The target is the SAV-6107-like HEPN domain-containing protein from Halonotius.

Target sequence: MSEDPKPLRNALERASDAFDAPPESLSFEPALDPSDTETAVVQLRTACRLLSACRSLREPGGYHASVVQLSFAAIEHSLESYARSRGETIGNSRAGRAKAFGRAAELGLVSETTAQRLKRLHRENREVARTRGTAAAAQHATAMFDLAVTVHNHVAETAALSQECSCDD

Starting minibinder sequence: MSFEEELHQIEEALETPGLSIEQIAILQAQLVDLIDRMAAAGKLSKKQKKKLKKNIKKLKKLIDRQGISLDDFDDSFDYLDMVIDN

All structures and binding effects described here were computed, not measured.

## Design 1

The binder mutations L27V and S76Q made predicted binding stronger. Position 27, in helix 2, had no steady target contact before or after. In helix 4, Ser76 had hydrogen-bonded to target Gln69 and Arg130, whereas Gln76 hydrogen-bonded to target Ser66 and packed against it and Gln69. Glutamine's longer reach may have helped, although neither mutation was tested alone. Both were carried forward.

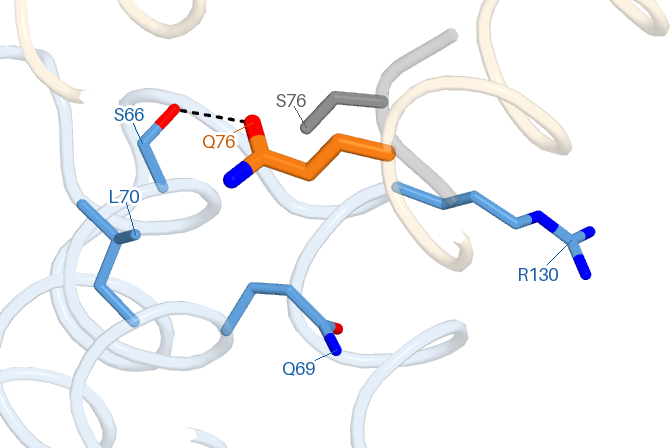
S76Q, with the old side chain gray, the new one orange, and target Ser66, Gln69, Leu70 and Arg130 blue. Each close-up shows one of several predicted models, with close polar atoms joined by dashes; the text follows the consensus of the predictions, so the two can differ.

## Design 2

With I26F, D36T and D78Y, predicted binding was far weaker than for design 1, the best design so far. Ile26 had rested on target Ala53 and Leu57, Asp36 had touched target Arg132, and Asp78 had formed a salt bridge with target Arg94. The variant could not be placed reliably, so crowding at 26 and lost charge pairing at 78 are only possible causes.

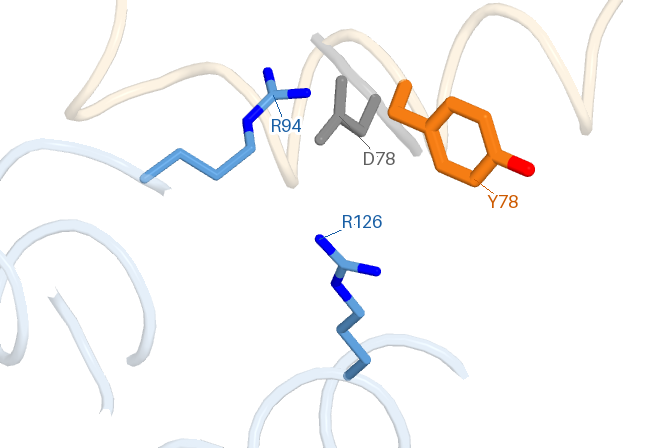
D78Y overlaid on the earlier pose, beside target Arg94 and Arg126.

## Design 3

A25R, D74N and D78L made the modelled interface deteriorate sharply, leaving no dependable pose. Ala25 had lain against target Leu70, an unpromising neighbour for a long, charged arginine. Both aspartates had formed salt bridges with target Arg94, which neutral replacements cannot do.

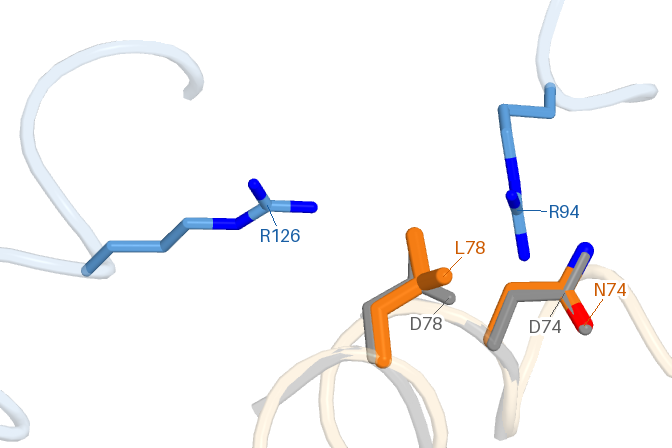
D74N and D78L on the earlier pose, with target Arg94 and Arg126.

## Design 4

D74E and D75N left predicted binding about the same. The longer Glu74 kept the salt bridge to target Arg94 and added one to Arg97. Asn75 lost the bridge to target Arg126 but stayed against target Gln69, gaining a backbone hydrogen bond there. Gains and losses may have cancelled, and neither mutation was kept.

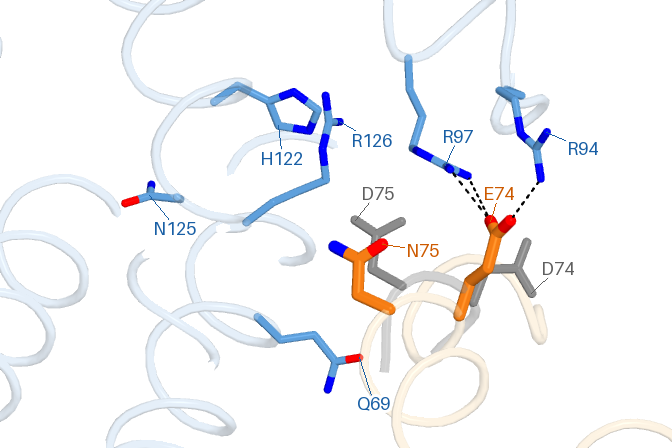
D74E and D75N among target Gln69, Arg94, Arg97 and Arg126.

## Design 5

Combining E22F, R37D and Q76Y gave much weaker predicted binding and no trustworthy complex. Arg37 had lacked a steady partner, but Glu22 and Gln76 had hydrogen-bonded to target Ser52 and Ser66, respectively. Bulky rings may fit poorly against these small polar residues.

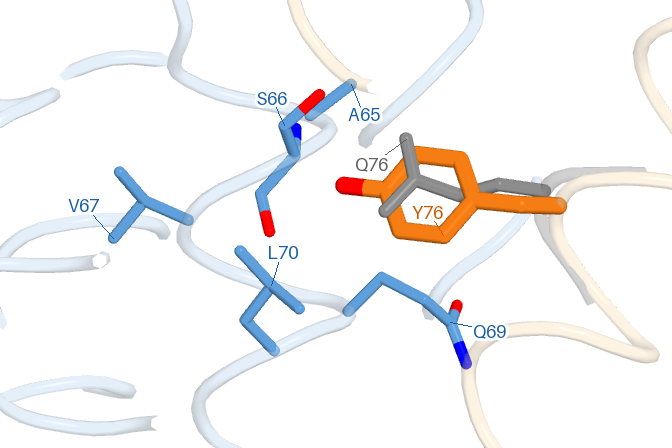
Q76Y on the earlier pose, near target Ala65, Ser66 and Gln69.

## Design 6

After I21F and D71Y, the modelled interface deteriorated greatly. Phe21, like isoleucine, sat on target Arg49 and Leu50. Tyr71 retained the backbone hydrogen bond to target Arg97 and added packing there and on Asn92 and Ser93. However, helix 2 lost contact with target Ala53 and Leu70, suggesting that added bulk disturbed its seating.

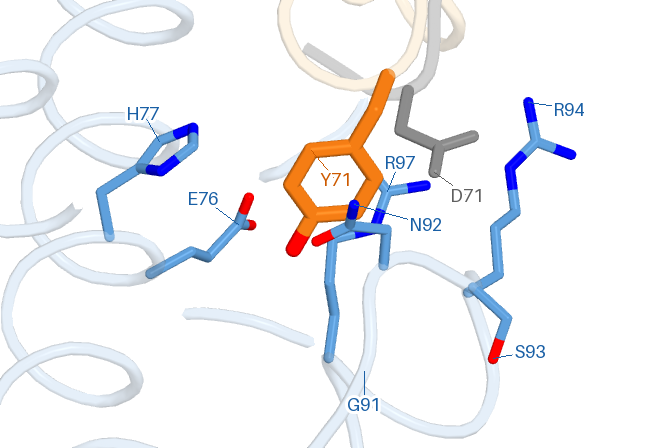
D71Y beside target Asn92, Ser93 and Arg97.

## Design 7

R37V with D72V made predicted binding far weaker. Position 37 still had no steady contact. Asp72, in helix 4, had hydrogen-bonded to target His77, whereas Val72 only packed against target Ala73. Packing on target Arg132 and Ser66 also disappeared. A nonpolar, branched side chain may be a poor match near the histidine.

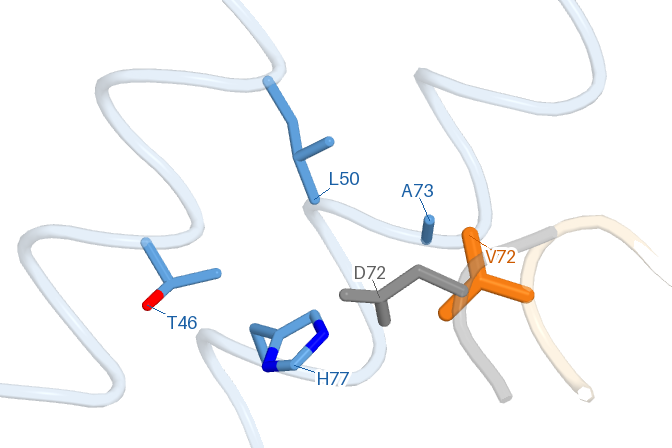
D72V with target Leu50, Ala73 and His77.

## Design 8

The pair D36E and D71F produced no clear change in predicted binding and was not kept. Glu36 turned a packing contact with target Arg132 into a salt bridge. Phe71 lost the backbone hydrogen bond to target Arg97, merely grazing it and target Glu76. The binder shifted and lost hydrogen bonds to target His77 and Ser66, perhaps offsetting the new bridge.

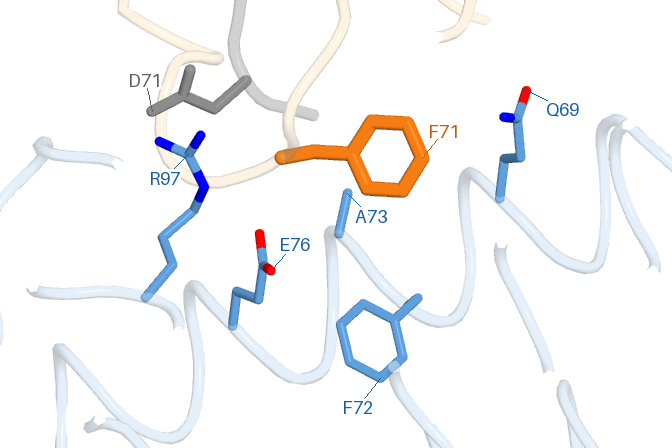
D71F near target Glu76 and Arg97, with the old binder laid onto the new pose.

## Design 9

Predicted binding became weaker with E22V, D33W and D74Q. Val22 touched target Arg49 and Ala53 but lacked glutamate's hydrogen bond to target Ser52. Trp33 lay on target Gly62 and Tyr63 without aspartate's salt bridge to target Arg132, and Gln74 scarcely reached target Arg94. Removing three acids together may have been costly against this arginine-rich surface.

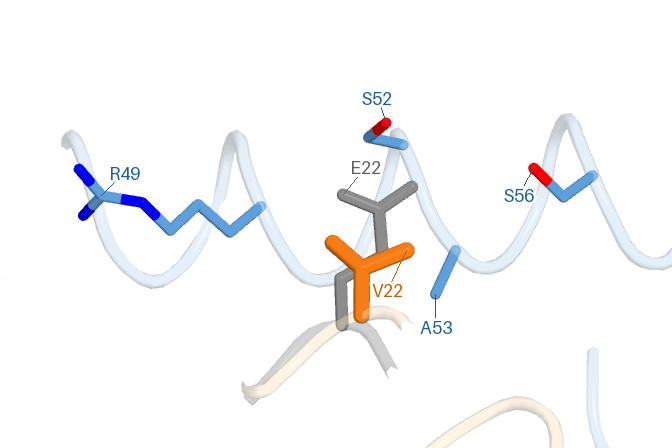
E22V facing target Arg49, Ser52, Ala53 and Ser56.

## Design 10

A29F and D74Q caused a large deterioration of the modelled interface. Ala29 had touched target Leu57, while Phe29 reached target Tyr63 and Arg132 instead. Gln74 again lacked the bridge to target Arg94. The binder moved and Glu22 left target Ser52, possibly because the ring needed more room than the site offered.

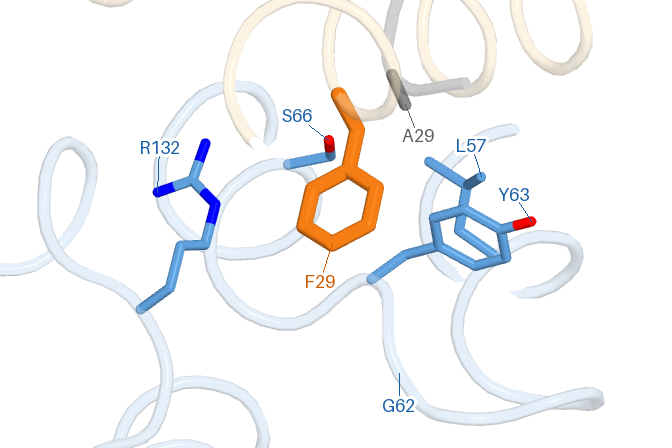
A29F among target Leu57, Tyr63 and Arg132.

## Design 11

I21N, R37Q and D72E gave far weaker predicted binding, with no reliable placement. Asparagine would remove the hydrophobic surface that Ile21 had presented to target Arg49 and Leu50. Glu72 preserved the charge, but its extra length may have misaligned the hydrogen bond to target His77.

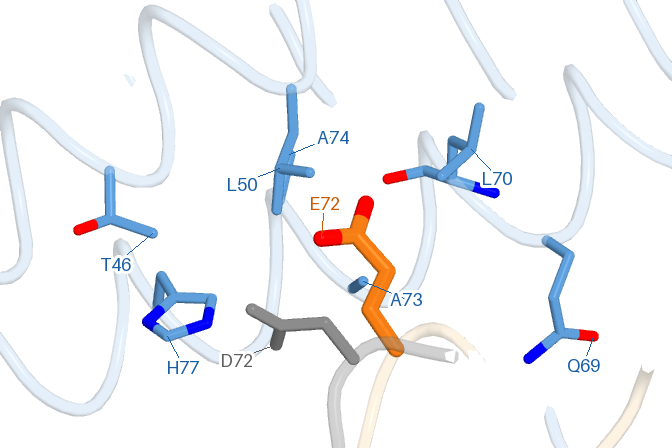
D72E on the earlier pose, near target Leu50, Ala73 and His77.

## Design 12

With Q30D, R37K and D75G, the modelled interface deteriorated severely and the pose became uncertain. Gln30 had leaned on target Tyr63, while Asp75 had touched target Gln69 and paired with target Arg126. Glycine cannot supply that salt bridge and may also have loosened helix 4.

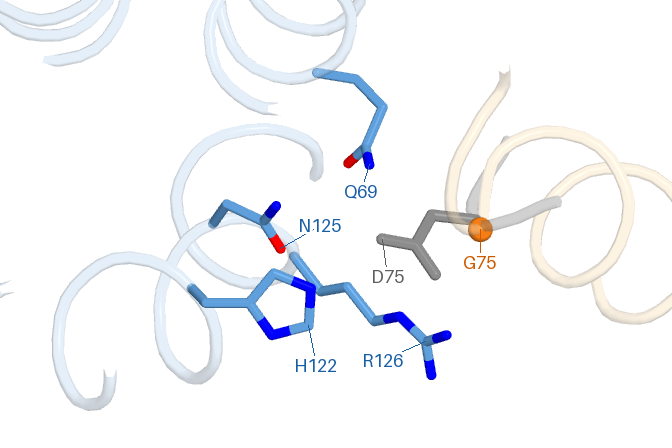
D75G on the earlier pose, beside target Gln69 and Arg126.

## Design 13

Introducing A25Q, A29E and D75Q made predicted binding much weaker, and no convincing complex emerged. Ala25 and Ala29 had fitted against target Leu70 and Leu57, respectively, where longer polar side chains are probably hard to bury. Gln75 also lacked the charge to pair with target Arg126.

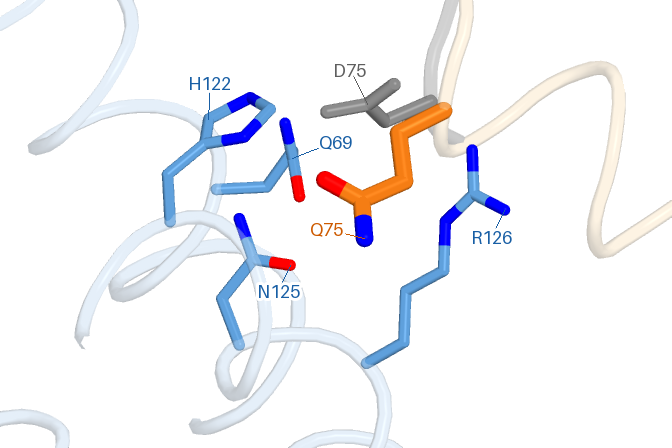
D75Q on the earlier pose, with target Gln69 and Arg126.

## Design 14

I26L, D71L and D74S improved the modelled interface over design 1. Leu26 kept isoleucine's contact with target Leu57 but exchanged target Ala53 for Tyr63. Leu71 gave up the backbone hydrogen bond to target Arg97 and packed along target Asn92, Ser93, Arg94 and Arg97. Ser74 only brushed target Gln69 and Arg94, losing the salt bridge.

Elsewhere, Gln28 gained a hydrogen bond to target Gln69, and Ala25 moved from target Leu70 to Leu57. Arginine's carbon chain can support nonpolar packing, so better fit may have outweighed the lost charges, though no single mutation can be credited. All three were carried forward.

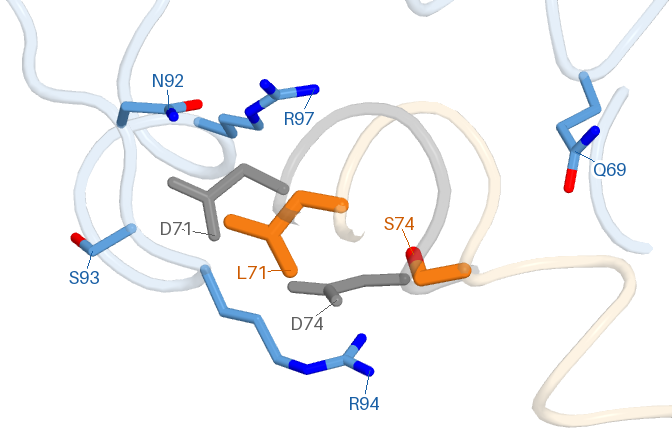
D71L and D74S with target Gln69, Asn92, Ser93, Arg94 and Arg97.

## Design 15

A29L, D36H and F73T left predicted binding far weaker than for design 14, now the best design so far. Ala29 had touched target Tyr63, Asp36 had made a backbone hydrogen bond with target Arg132, and Phe73 had covered target Leu70. Without a dependable new pose, excess bulk at 29 and lost hydrophobic contact at 73 remain conjectures.

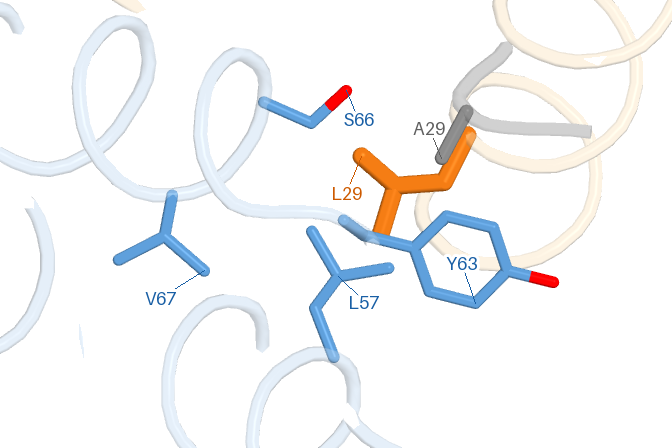
A29L on the earlier pose, near target Leu57 and Tyr63.

## Design 16

The loop mutations T16E and I68F left predicted binding essentially unchanged and were not retained. Position 16 had no steady contact either way. Ile68 had hardly reached target Arg49, while Phe68 packed against target Thr46, Arg49 and Leu50. Phe73 gained contact with that leucine, but Ile21 and Asp72 lost it, suggesting that packing was merely redistributed.

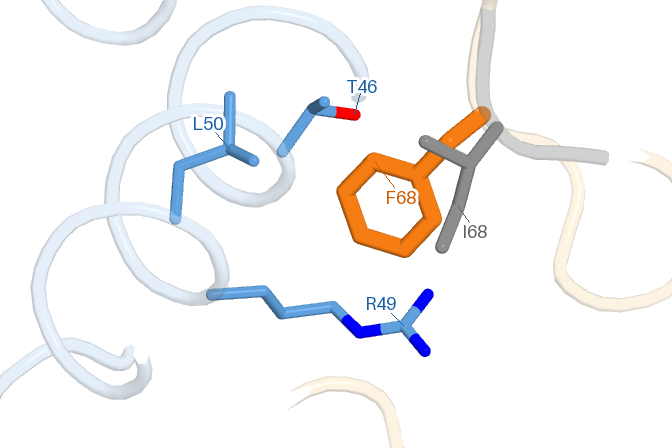
I68F beside target Thr46, Arg49 and Leu50.

## Design 17

Under Q28I, D72N and F73W, the modelled interface deteriorated drastically, with no credible pose. Isoleucine cannot reproduce a side-chain hydrogen bond to target Gln69. Asp72 had bonded to target His77 and formed a salt bridge with target Arg97, which neutral asparagine would forfeit. Tryptophan may also have been too large for Phe73's place on target Leu70.

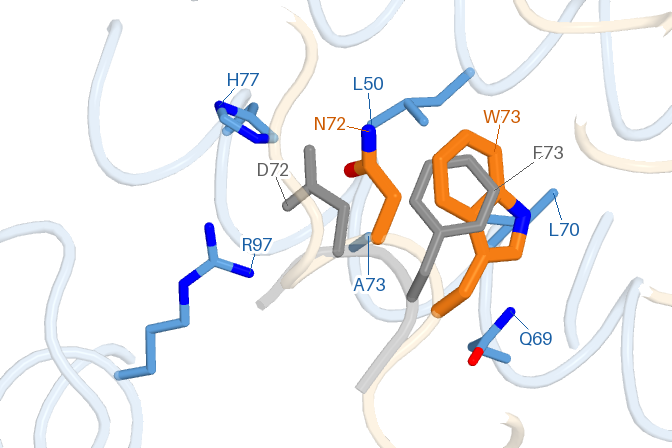
D72N and F73W on the earlier pose, with target Leu70, His77 and Arg97.

## Design 18

I68V and F73A made predicted binding much weaker, and the binder could not be positioned reliably. Ile68 had only grazed target Arg49, so removing the Phe73 ring from target Leu70 is the likelier cause, although it was not tested separately.

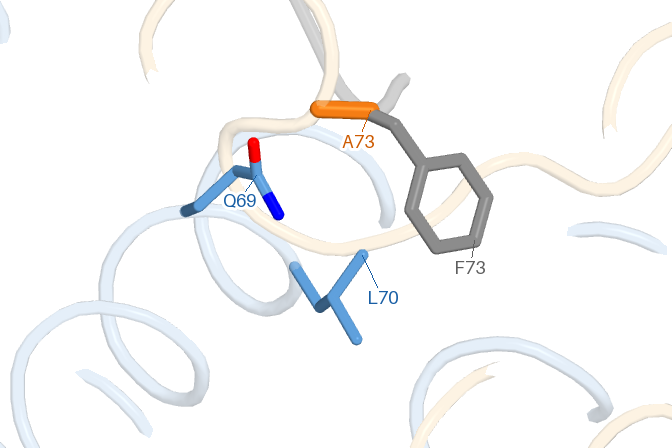
F73A on the earlier pose, beside target Gln69 and Leu70.

## What the target wants

Design 14 was the best overall, carrying I26L, L27V, D71L, D74S and S76Q. Its interface was modelled with confidence, and predicted binding was far stronger than at the start.

Final sequence: MSFEEELHQIEEALETPGLSIEQIALVQAQLVDLIDRMAAAGKLSKKQKKKLKKNIKKLKKLIDRQGISLLDFSDQFDYLDMVIDN

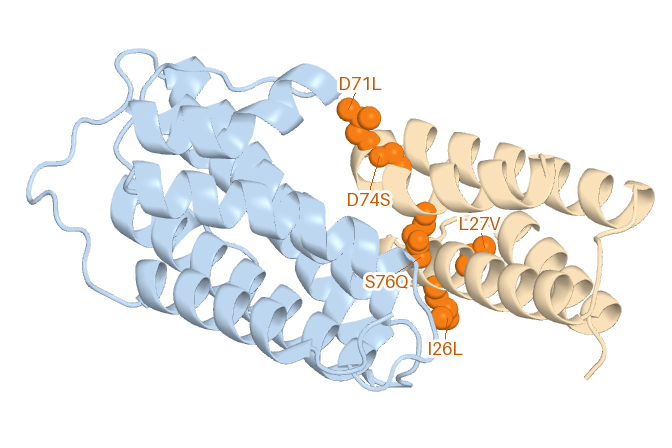
The final complex, with the target pale blue, the binder pale orange and side chains that differ from the start as orange spheres.

Because mutations always came in groups, preferences at single positions are inferences. On binder helix 2, the predictions favor aliphatic side chains at 21, against target Arg49 and Leu50, and at 26, against target Leu57 and Tyr63, with small alanines at 25 and 29. Polar Glu22 and Gln28 supply hydrogen bonds to target Ser52 and Gln69.

On helix 4, they favor leucine at 71 along target Asn92 to Arg97, phenylalanine at 73 on target Leu70, and glutamine at 76 bonding to target Ser66. Aspartate is favored at 72 for target His77 and Arg97, at 75 for target Arg126, and at 78 for target Arg94. Not every acid appears necessary: those at 71 and 74 were replaced, and Asn75 was tolerated alongside Glu74.

The predictions disfavor combinations that enlarge binder positions 25 or 29, put aromatic rings at 21, 22, 26 or 76, or replace Asp72, Phe73 or Asp78.